Designing an antibody Fv against a DUF86 domain-containing protein

The starting design is an antibody Fv that sits across the helices of a DUF86 domain-containing protein from Rhodocyclaceae, touching it with all six CDR loops.

Target sequence: MSSKDPNVFLAHARDCLVRVQDYAVEGETFFLRDRKTQDAIYRNLEIVGQCIKDAGVDSLRSTHPEVDWRTIADFRNVLAHAYQSVKPEMVWAIIATETPRLLDALNRILDGWKP

Starting design: VH: QVQLTESGPGLVAPSQSLSITCTVSGFSQEYYYVHWVRQPPGKGLEWLVVITNYGRTRYNSALKSRLSISKDNSKSQVFLKMNSLQTDDTAMYYCARYHHFEYWGQGTTLTVSS VL: DIELTQSPATLSVTPGDSVSLSCRASQSLGDALHWYQQKSHESPRLLIKYRSELISGIPSRFSGSGSGTDFTLSINSVETEDFGMYFCQQNRFIPTTFGGGTKLEIK

Backbone model:
Amino acid sequence: MSSKDPNVFLAHARDCLVRVQDYAVEGETFFLRDRKTQDAIYRNLEIVGQCIKDAGVDSLRSTHPEVDWRTIADFRNVLAHAYQSVKPEMVWAIIATETPRLLDALNRILDGWKP
Amino acid sequence: QVQLTESGPGLVAPSQSLSITCTVSGFSQEYYYVHWVRQPPGKGLEWLVVITNYGRTRYNSALKSRLSISKDNSKSQVFLKMNSLQTDDTAMYYCARYHHFEYWGQGTTLTVSS
Amino acid sequence: DIELTQSPATLSVTPGDSVSLSCRASQSLGDALHWYQQKSHESPRLLIKYRSELISGIPSRFSGSGSGTDFTLSINSVETEDFGMYFCQQNRFIPTTFGGGTKLEIK
């Protein structure tokens, strides 16, 4: 038996994105130099991708096509398996543009939703 | 719907301290940050400070020694303090909702005059 | 800090003209560049987020384009309500910064 409310997973992803934004507030220069901050952000981004997978990528693409759910879910695998080879500058680009966009989308989707 | 409203003292003497309040409604500070931005008369916009959901802060480095930010979630308020005011701190002070500032307050004018 | 240079400083046009406003960044921003309109005695109003994404409720005569360090706000067939100041803002780098603005005024 699987969960029938994908919004539980989306709410968890939203919480992780809020943490990413909180950890990133020191800026790119600090992020590039501080391994603890990198590891915390990478872990939360990995969880975001897993939450999107668990919510159901195909269903999300059908109901909310403005977001590239497949790419978000697939990025989890990059972080889980190859994060030592991932350039921090690339991850910062994701933090600066993609995570705020996704956070906005999740806030719209979850508007008025209650667990 | 989403609203931000600034309130402050209006006129303050040099060397005194400013305290201004942003009252928010229609959204949760759990999921959105509030920033302070100011605009001197006839000039551009200058970012001042942000407070995150978990209370982390980042300050404009030129003003860091004089600024502090805090919030009270139970009152839906964000507070800006600025010490050692000078006449060039005269400006319109806005609070705005991040990440791209889609929602702004109407602003509150601070005049620093002897 | 990232410098955003807007040009021209002032652009005088007649309603019905089509115009382009430039914003140039001191470093590549990806698409983390946003455009605001500010009319006299009003708060800034977000027009375009992330280079080209039009905000709901903003007329379709507004559009954004560009890449890397060069960004453009275009207004197709300016209307009288469009006169005012236009600012760009970047949020790729902290601190977030704003351009100096372009004044769009009636000729």

H: and L: mark the binder's heavy and light chains, and target residues have no prefix. Numbering runs sequentially along each chain and follows no antibody scheme. Structures and outcomes are computed rather than measured, so every statement about binding is a prediction drawn from a modelled interface.

The heavy chain covers the stretch from R14 to E26 and reaches P100, D104 and N107. The light chain lies against W92, A93, A96 and T97 and forms salt bridges with E28 and R101.

Q: What does H:R58F + L:A32S + L:Y50M do to the starting design?

A: Predicted binding is reduced. In CDR-H2, H:R58 hydrogen-bonds to the backbone of V25 and E26, whereas phenylalanine only rests against them. L:M50 trades the tyrosine's contacts with T97 and R101 for A96, and L:S32 adds little. The lost hydrogen bonds or the lost tyrosine contacts could be responsible.

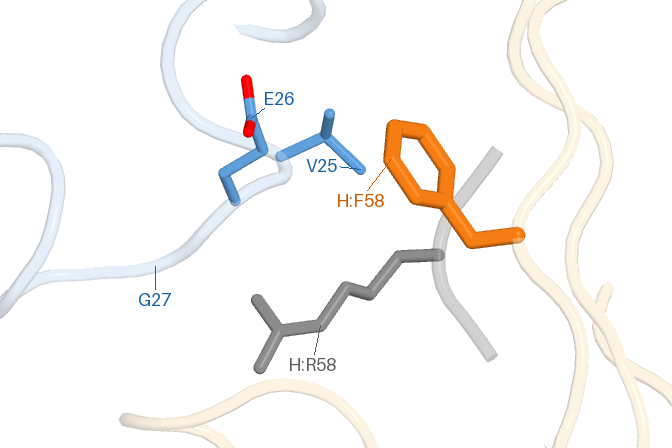
H:R58F beside V25, E26 and G27, with the old side chain gray, the new one orange and target residues blue. In every panel, a dashed line is a polar contact in that particular model; the discussion ignores those that don't recur across predictions.

Q: How does H:Y32P + H:H99S + L:E53G fare?

A: It reduces predicted binding. The original side chains hydrogen-bond to N107, hydrogen-bond to Q21 and pair with R101, respectively. The variant cannot be placed reliably on the target, so the loss of these polar links is only a possible cause.

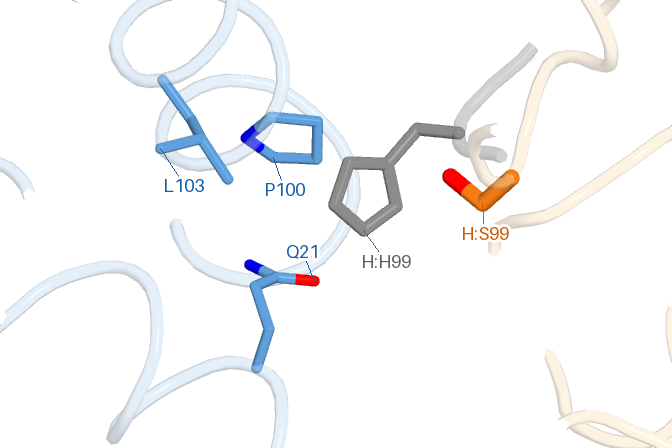
H:H99S laid onto the earlier pose, near Q21, P100 and L103.

Q: What follows from H:Y31L + H:Y33D in CDR-H1?

A: Predicted binding is sharply reduced. H:Y31 lies against R14 and V18 and hydrogen-bonds to R14, while H:Y33 meets Q21 and the backbone of D22. No dependable pose emerges, but leucine cannot supply the tyrosine's hydroxyl, and aspartate may be unwelcome near the acidic D22.

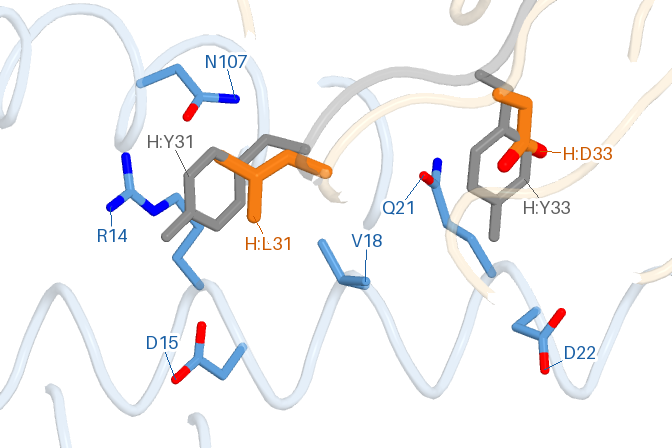
H:Y31L + H:Y33D with R14, V18, Q21 and D22.

Q: What about H:R56L + L:Y50I + L:R92L?

A: Predicted binding is reduced, and the Fv adopts a different pose. The leucines cannot keep the salt bridges from H:R56 to D22 and L:R92 to E28. L:L92 now lies against T29, F30 and R33, and L:I50 leaves T97 and R101. The old side chains may together help orient the binder.

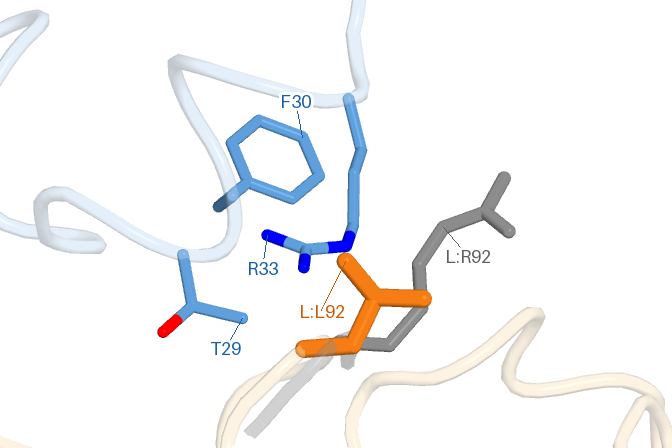
L:R92L near T29, F30 and R33, with the old binder laid onto the new pose.

Q: How does H:R58Y + L:D31R + L:Y50H compare?

A: It greatly reduces predicted binding and yields no trustworthy pose. L:D31 in CDR-L1 originally pairs with R101, so an arginine there could repel it. The contacts of H:R58 with the target backbone and of L:Y50 with T97 and R101 are also at risk.

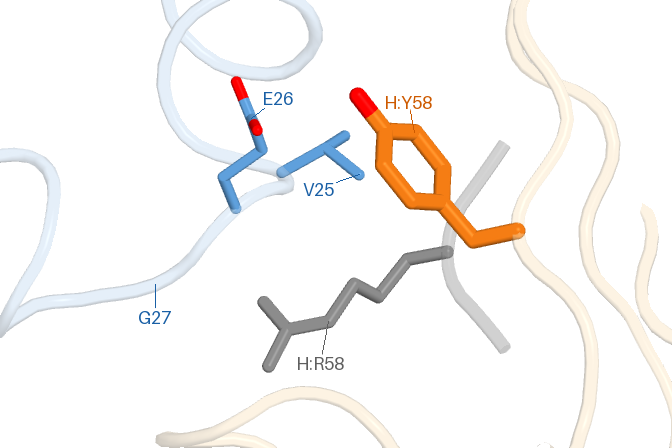
H:R58Y beside V25, E26 and G27.

Q: What is the effect of H:R56W + L:R92I?

A: Predicted binding is strongly reduced. Two arginines that pair with D22 and E28 give way to hydrophobic side chains, plausibly a poor match for these acids. The new contacts are unknown because the placement is uncertain.

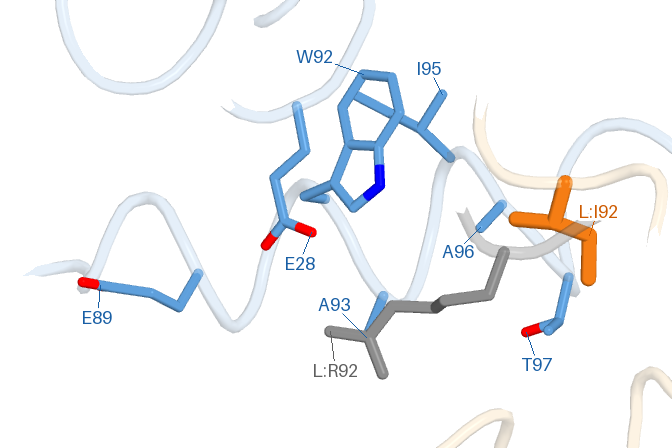
L:R92I laid onto the earlier pose, near E28, W92, A93 and A96.

Q: What happens with H:H99M + L:R92S?

A: Predicted binding is essentially unchanged, and the starting design stays. In CDR-H3, methionine keeps the P100 contact but loses the hydrogen bond to Q21. In CDR-L3, serine gives up the E28 salt bridge and most packing. New hydrogen bonds from H:Y98 to Q21 and the P100 backbone may compensate, and the E28 bridge appears dispensable here.

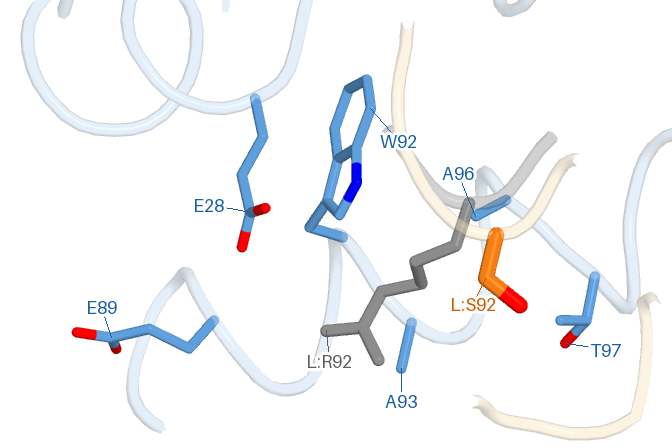
L:R92S with E28, W92, A93 and A96.

Q: Where does H:Y33N + H:N53P lead?

A: Predicted binding is improved, and both replacements carry forward in the best design so far. H:N33 only grazes Q21, where tyrosine packed, but proline in CDR-H2 settles against V18, which asparagine hardly reached. H:Y54 also gains V18, although L:D31 loses its bridge to R101. Better cover of the hydrophobic valine may explain the gain, but neither replacement is tested alone.

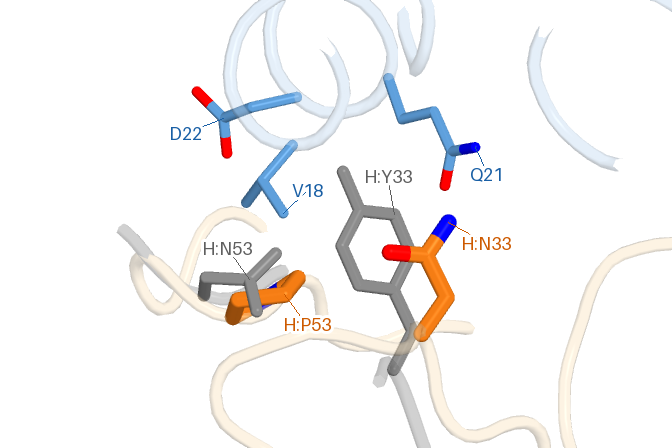
H:Y33N + H:N53P with V18, Q21 and D22.

Q: On this new background, what does H:N33I + H:H100R do?

A: Predicted binding is greatly reduced, with no reliable pose. H:N33 and H:H100 make only glancing contact with Q21 and D104 beforehand, so the contacts do not explain why a branched hydrophobe and a long cation cost so much.

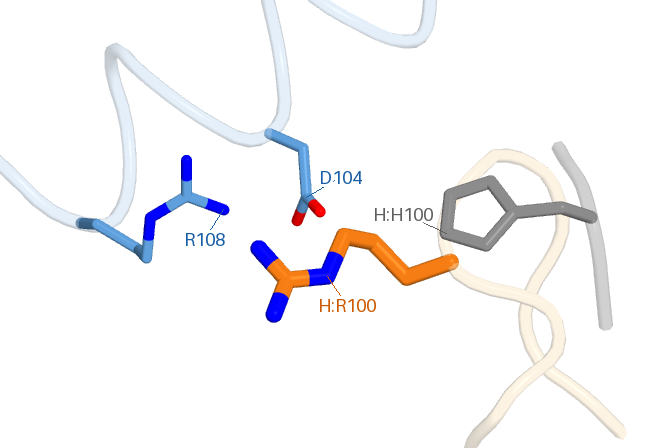
H:H100R laid onto the earlier pose, near D104 and R108.

Q: How does H:Y31D + H:Y32R turn out?

A: The result is a large reduction in predicted binding. Between them, the tyrosines hydrogen-bond to R14, D104 and N107 and cover V18. Their charged replacements merely brush the surface. Although R14 and D104 offer opposite charges, neither replacement pairs with them, which suggests that charge cannot substitute for fit here.

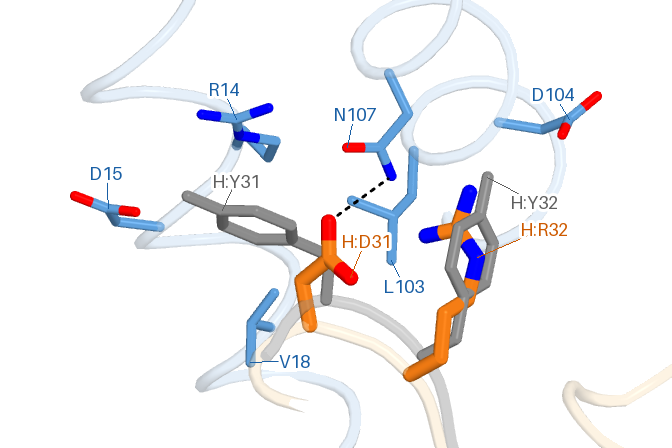
H:Y31D + H:Y32R with R14, V18, D104 and N107.

Q: What comes of H:E30S + H:Y54H + L:A32F?

A: This variant improves predicted binding, and all three replacements carry forward. H:H54 keeps the V18 and D22 contacts, gives up R19 and adds side-chain and backbone hydrogen bonds with D22. L:F32 reaches W92 and A96, a nonpolar patch that alanine scarcely met. H:S30, like the glutamate, only skims V18. The new bonds and aromatic packing plausibly outweigh losses such as the H:R56 salt bridge to D22, though their shares cannot be separated.

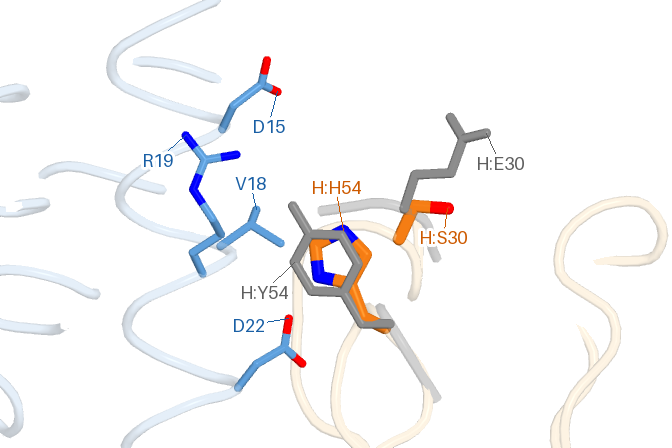
H:Y54H + H:E30S with D15, V18, R19 and D22.

Q: How does H:T52L + L:G30S compare with the best design so far?

A: Predicted binding is sharply reduced. Leucine still touches D22 and V25 but lacks the hydroxyl through which H:T52 bonds to D22, and H:Y31 loses contacts with V18, Q21 and N107. Neither L:G30 nor L:S30 engages the target consistently, making the CDR-H2 replacement the likelier cause.

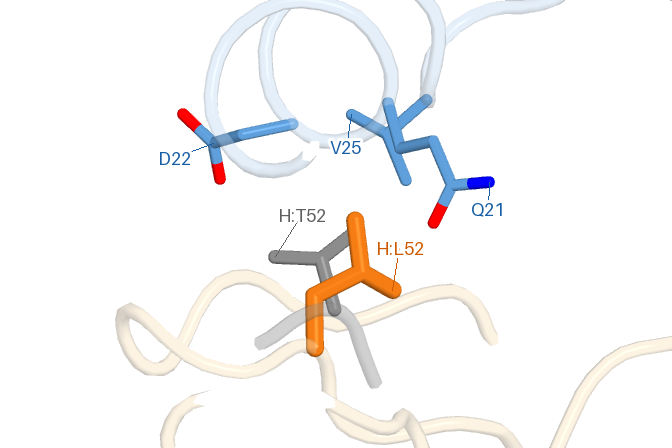
H:T52L with Q21, D22 and V25.

Q: And H:T52L + L:T96W?

A: Again predicted binding is greatly reduced. The threonine's hydrogen bond to D22 disappears, while the CDR-L3 position has no lasting target contact before or after. Two similar results point toward the shared leucine, though an indirect effect of the bulky tryptophan remains possible.

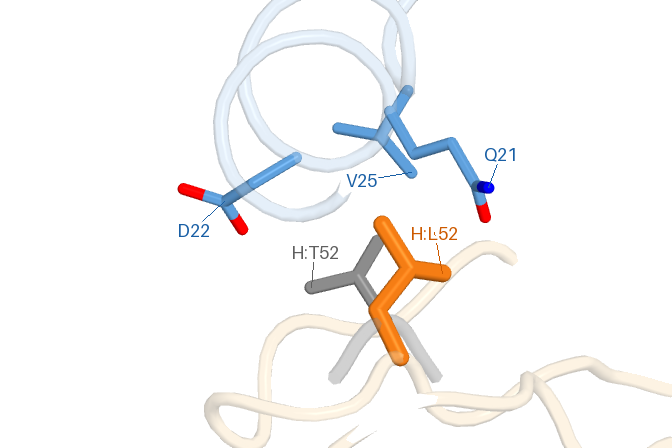
H:T52L in this variant, beside Q21, D22 and V25.

Q: What does H:Y31D + H:R56K change?

A: It strongly reduces predicted binding. Aspartate hardly reaches R14, V18 and Q21, giving up the tyrosine's packing and hydrogen bonds. Lysine preserves the charge of H:R56 and its contacts with D22 and V25, but loses Y23. The missing ring looks like the larger loss, although both may contribute.

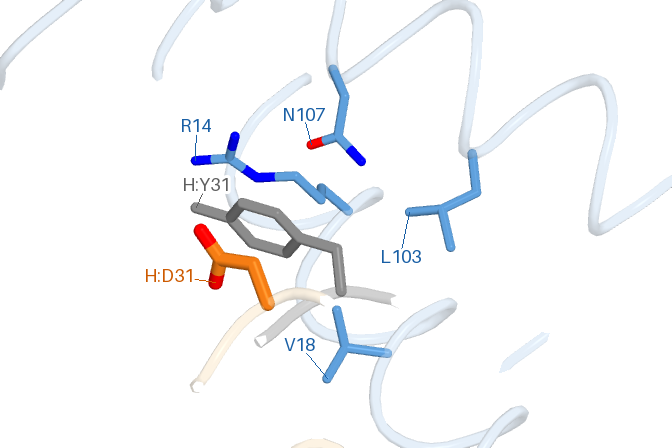
H:Y31D with R14, V18, L103 and N107.

Q: What is the outcome of H:Y32A + H:T52L + H:H100S?

A: Predicted binding is reduced, and the pose shifts. Alanine loses the tyrosine's hydrogen bonds to D104 and N107, H:L52 meets Q21 instead of D22 and V25, and serine lets go of P100. New salt bridges, from H:R56 to D22 and H:R97 to D111, may cushion the loss.

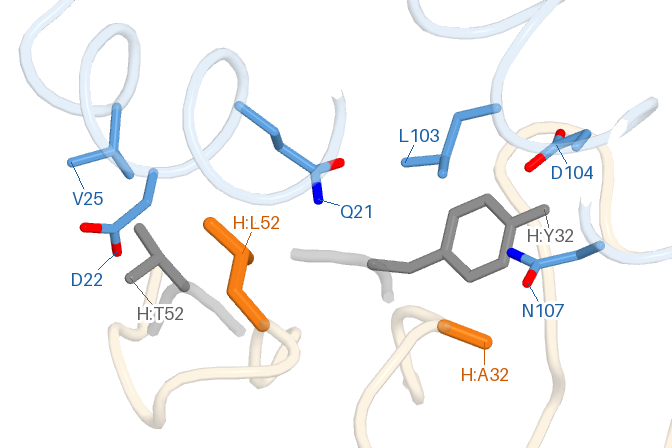
H:T52L + H:Y32A with Q21, D22, V25, D104 and N107.

Q: How does the design respond to H:R56S + H:H99Y?

A: Its predicted binding is much reduced. The long H:R56 side chain lies along D22, Y23 and V25, whereas serine just reaches V25. H:Y99 adds only a faint Q21 contact where histidine had no consistent partner. Since H:R56 has no salt bridge in the best design so far, its value may lie in the surface it covers.

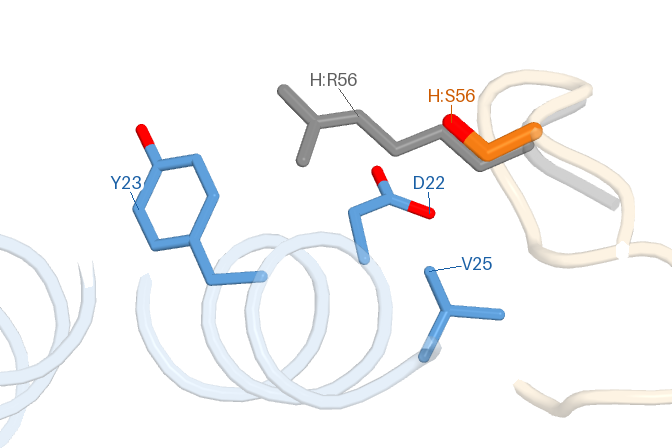
H:R56S with D22, Y23 and V25.

Q: What results from H:Y32N + H:P53N + H:H99K?

A: Predicted binding is about unchanged, and the variant is not kept. H:N32 retains L103 and D104, loses N107, and hydrogen-bonds to Q21 and the P100 backbone. H:N53 still covers V18 but not Q21, and H:K99 only brushes W92. These bonds, with new H:F27 contacts at D104, N107 and R108, may offset the loss of the tyrosine and proline.

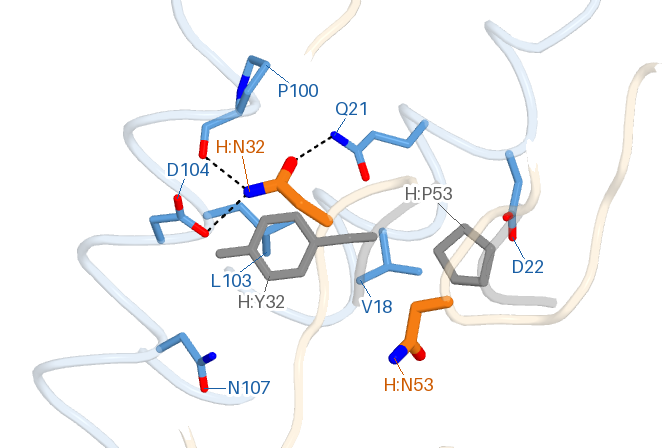
H:Y32N + H:P53N with V18, Q21, P100, L103 and D104.

Q: How does H:Y31T + H:R58I + L:F32D fare?

A: Predicted binding is greatly reduced. Threonine keeps V18, Q21 and N107 but loses R14. Isoleucine touches V25 in place of the arginine's salt bridge and backbone hydrogen bond with E26. Aspartate gives up the phenylalanine's packing against W92 and A96 and puts a charge by that nonpolar patch. Any of the three could contribute.

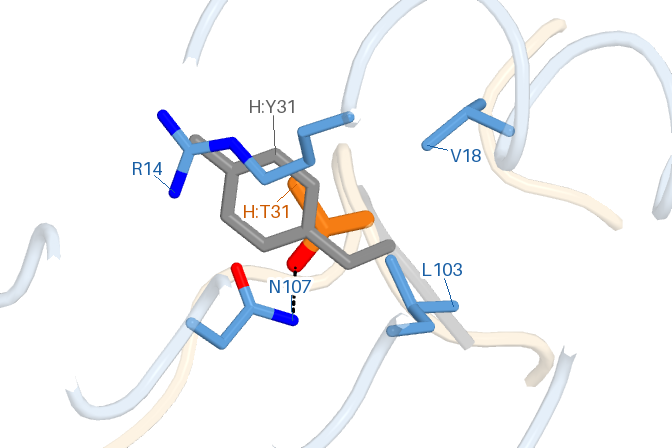
H:Y31T with R14, V18, L103 and N107.

The best design overall carries H:E30S + H:Y33N + H:N53P + H:Y54H + L:A32F. Its predicted binding is greatly improved over the start, and its interface is modelled with moderate confidence.

Final design: VH: QVQLTESGPGLVAPSQSLSITCTVSGFSQSYYNVHWVRQPPGKGLEWLVVITPHGRTRYNSALKSRLSISKDNSKSQVFLKMNSLQTDDTAMYYCARYHHFEYWGQGTTLTVSS VL: DIELTQSPATLSVTPGDSVSLSCRASQSLGDFLHWYQQKSHESPRLLIKYRSELISGIPSRFSGSGSGTDFTLSINSVETEDFGMYFCQQNRFIPTTFGGGTKLEIK

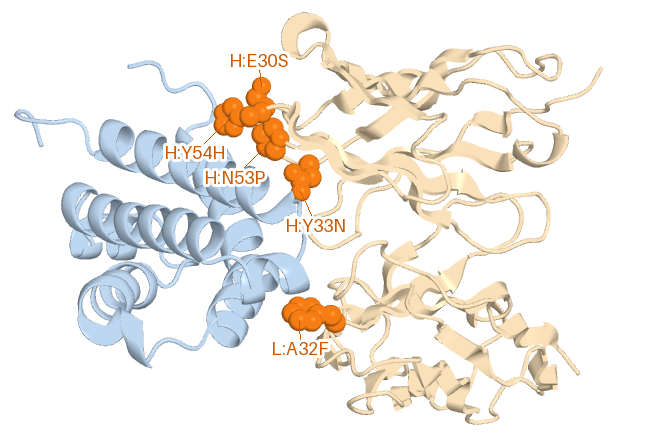
The whole final complex, with the target pale blue, the binder pale orange and side chains that differ from the start as orange spheres.

What the predictions favor is inferred from combined replacements, so single positions remain tentative. They favor a CDR-H2 that covers V18 and V25 while hydrogen-bonding to D22: a small hydroxyl side chain at H:T52 and a polar ring at H:H54, with H:P53 against V18, though asparagine there is tolerated in one combination. Arginines suit H:R56, which spans D22, Y23 and V25, and H:R58, which holds E26. In CDR-H1, they favor H:Y31 against R14 and V18, and a hydrogen-bonding side chain, H:Y32 or H:N32, facing D104.

On the light chain, the predictions favor an aromatic L:F32 against W92 and A96, with L:Y50 near T97 and the acidic L:E53 opposite R101. H:H99 and L:R92 accept some changes, although both variants with a hydrophobic residue in place of L:R92 reduce predicted binding. The changes to avoid, as modelled, are removing the H:Y31 ring, putting leucine in place of H:T52, replacing either CDR-H2 arginine, and bringing a positive charge toward R101 or an acid toward W92 and A96.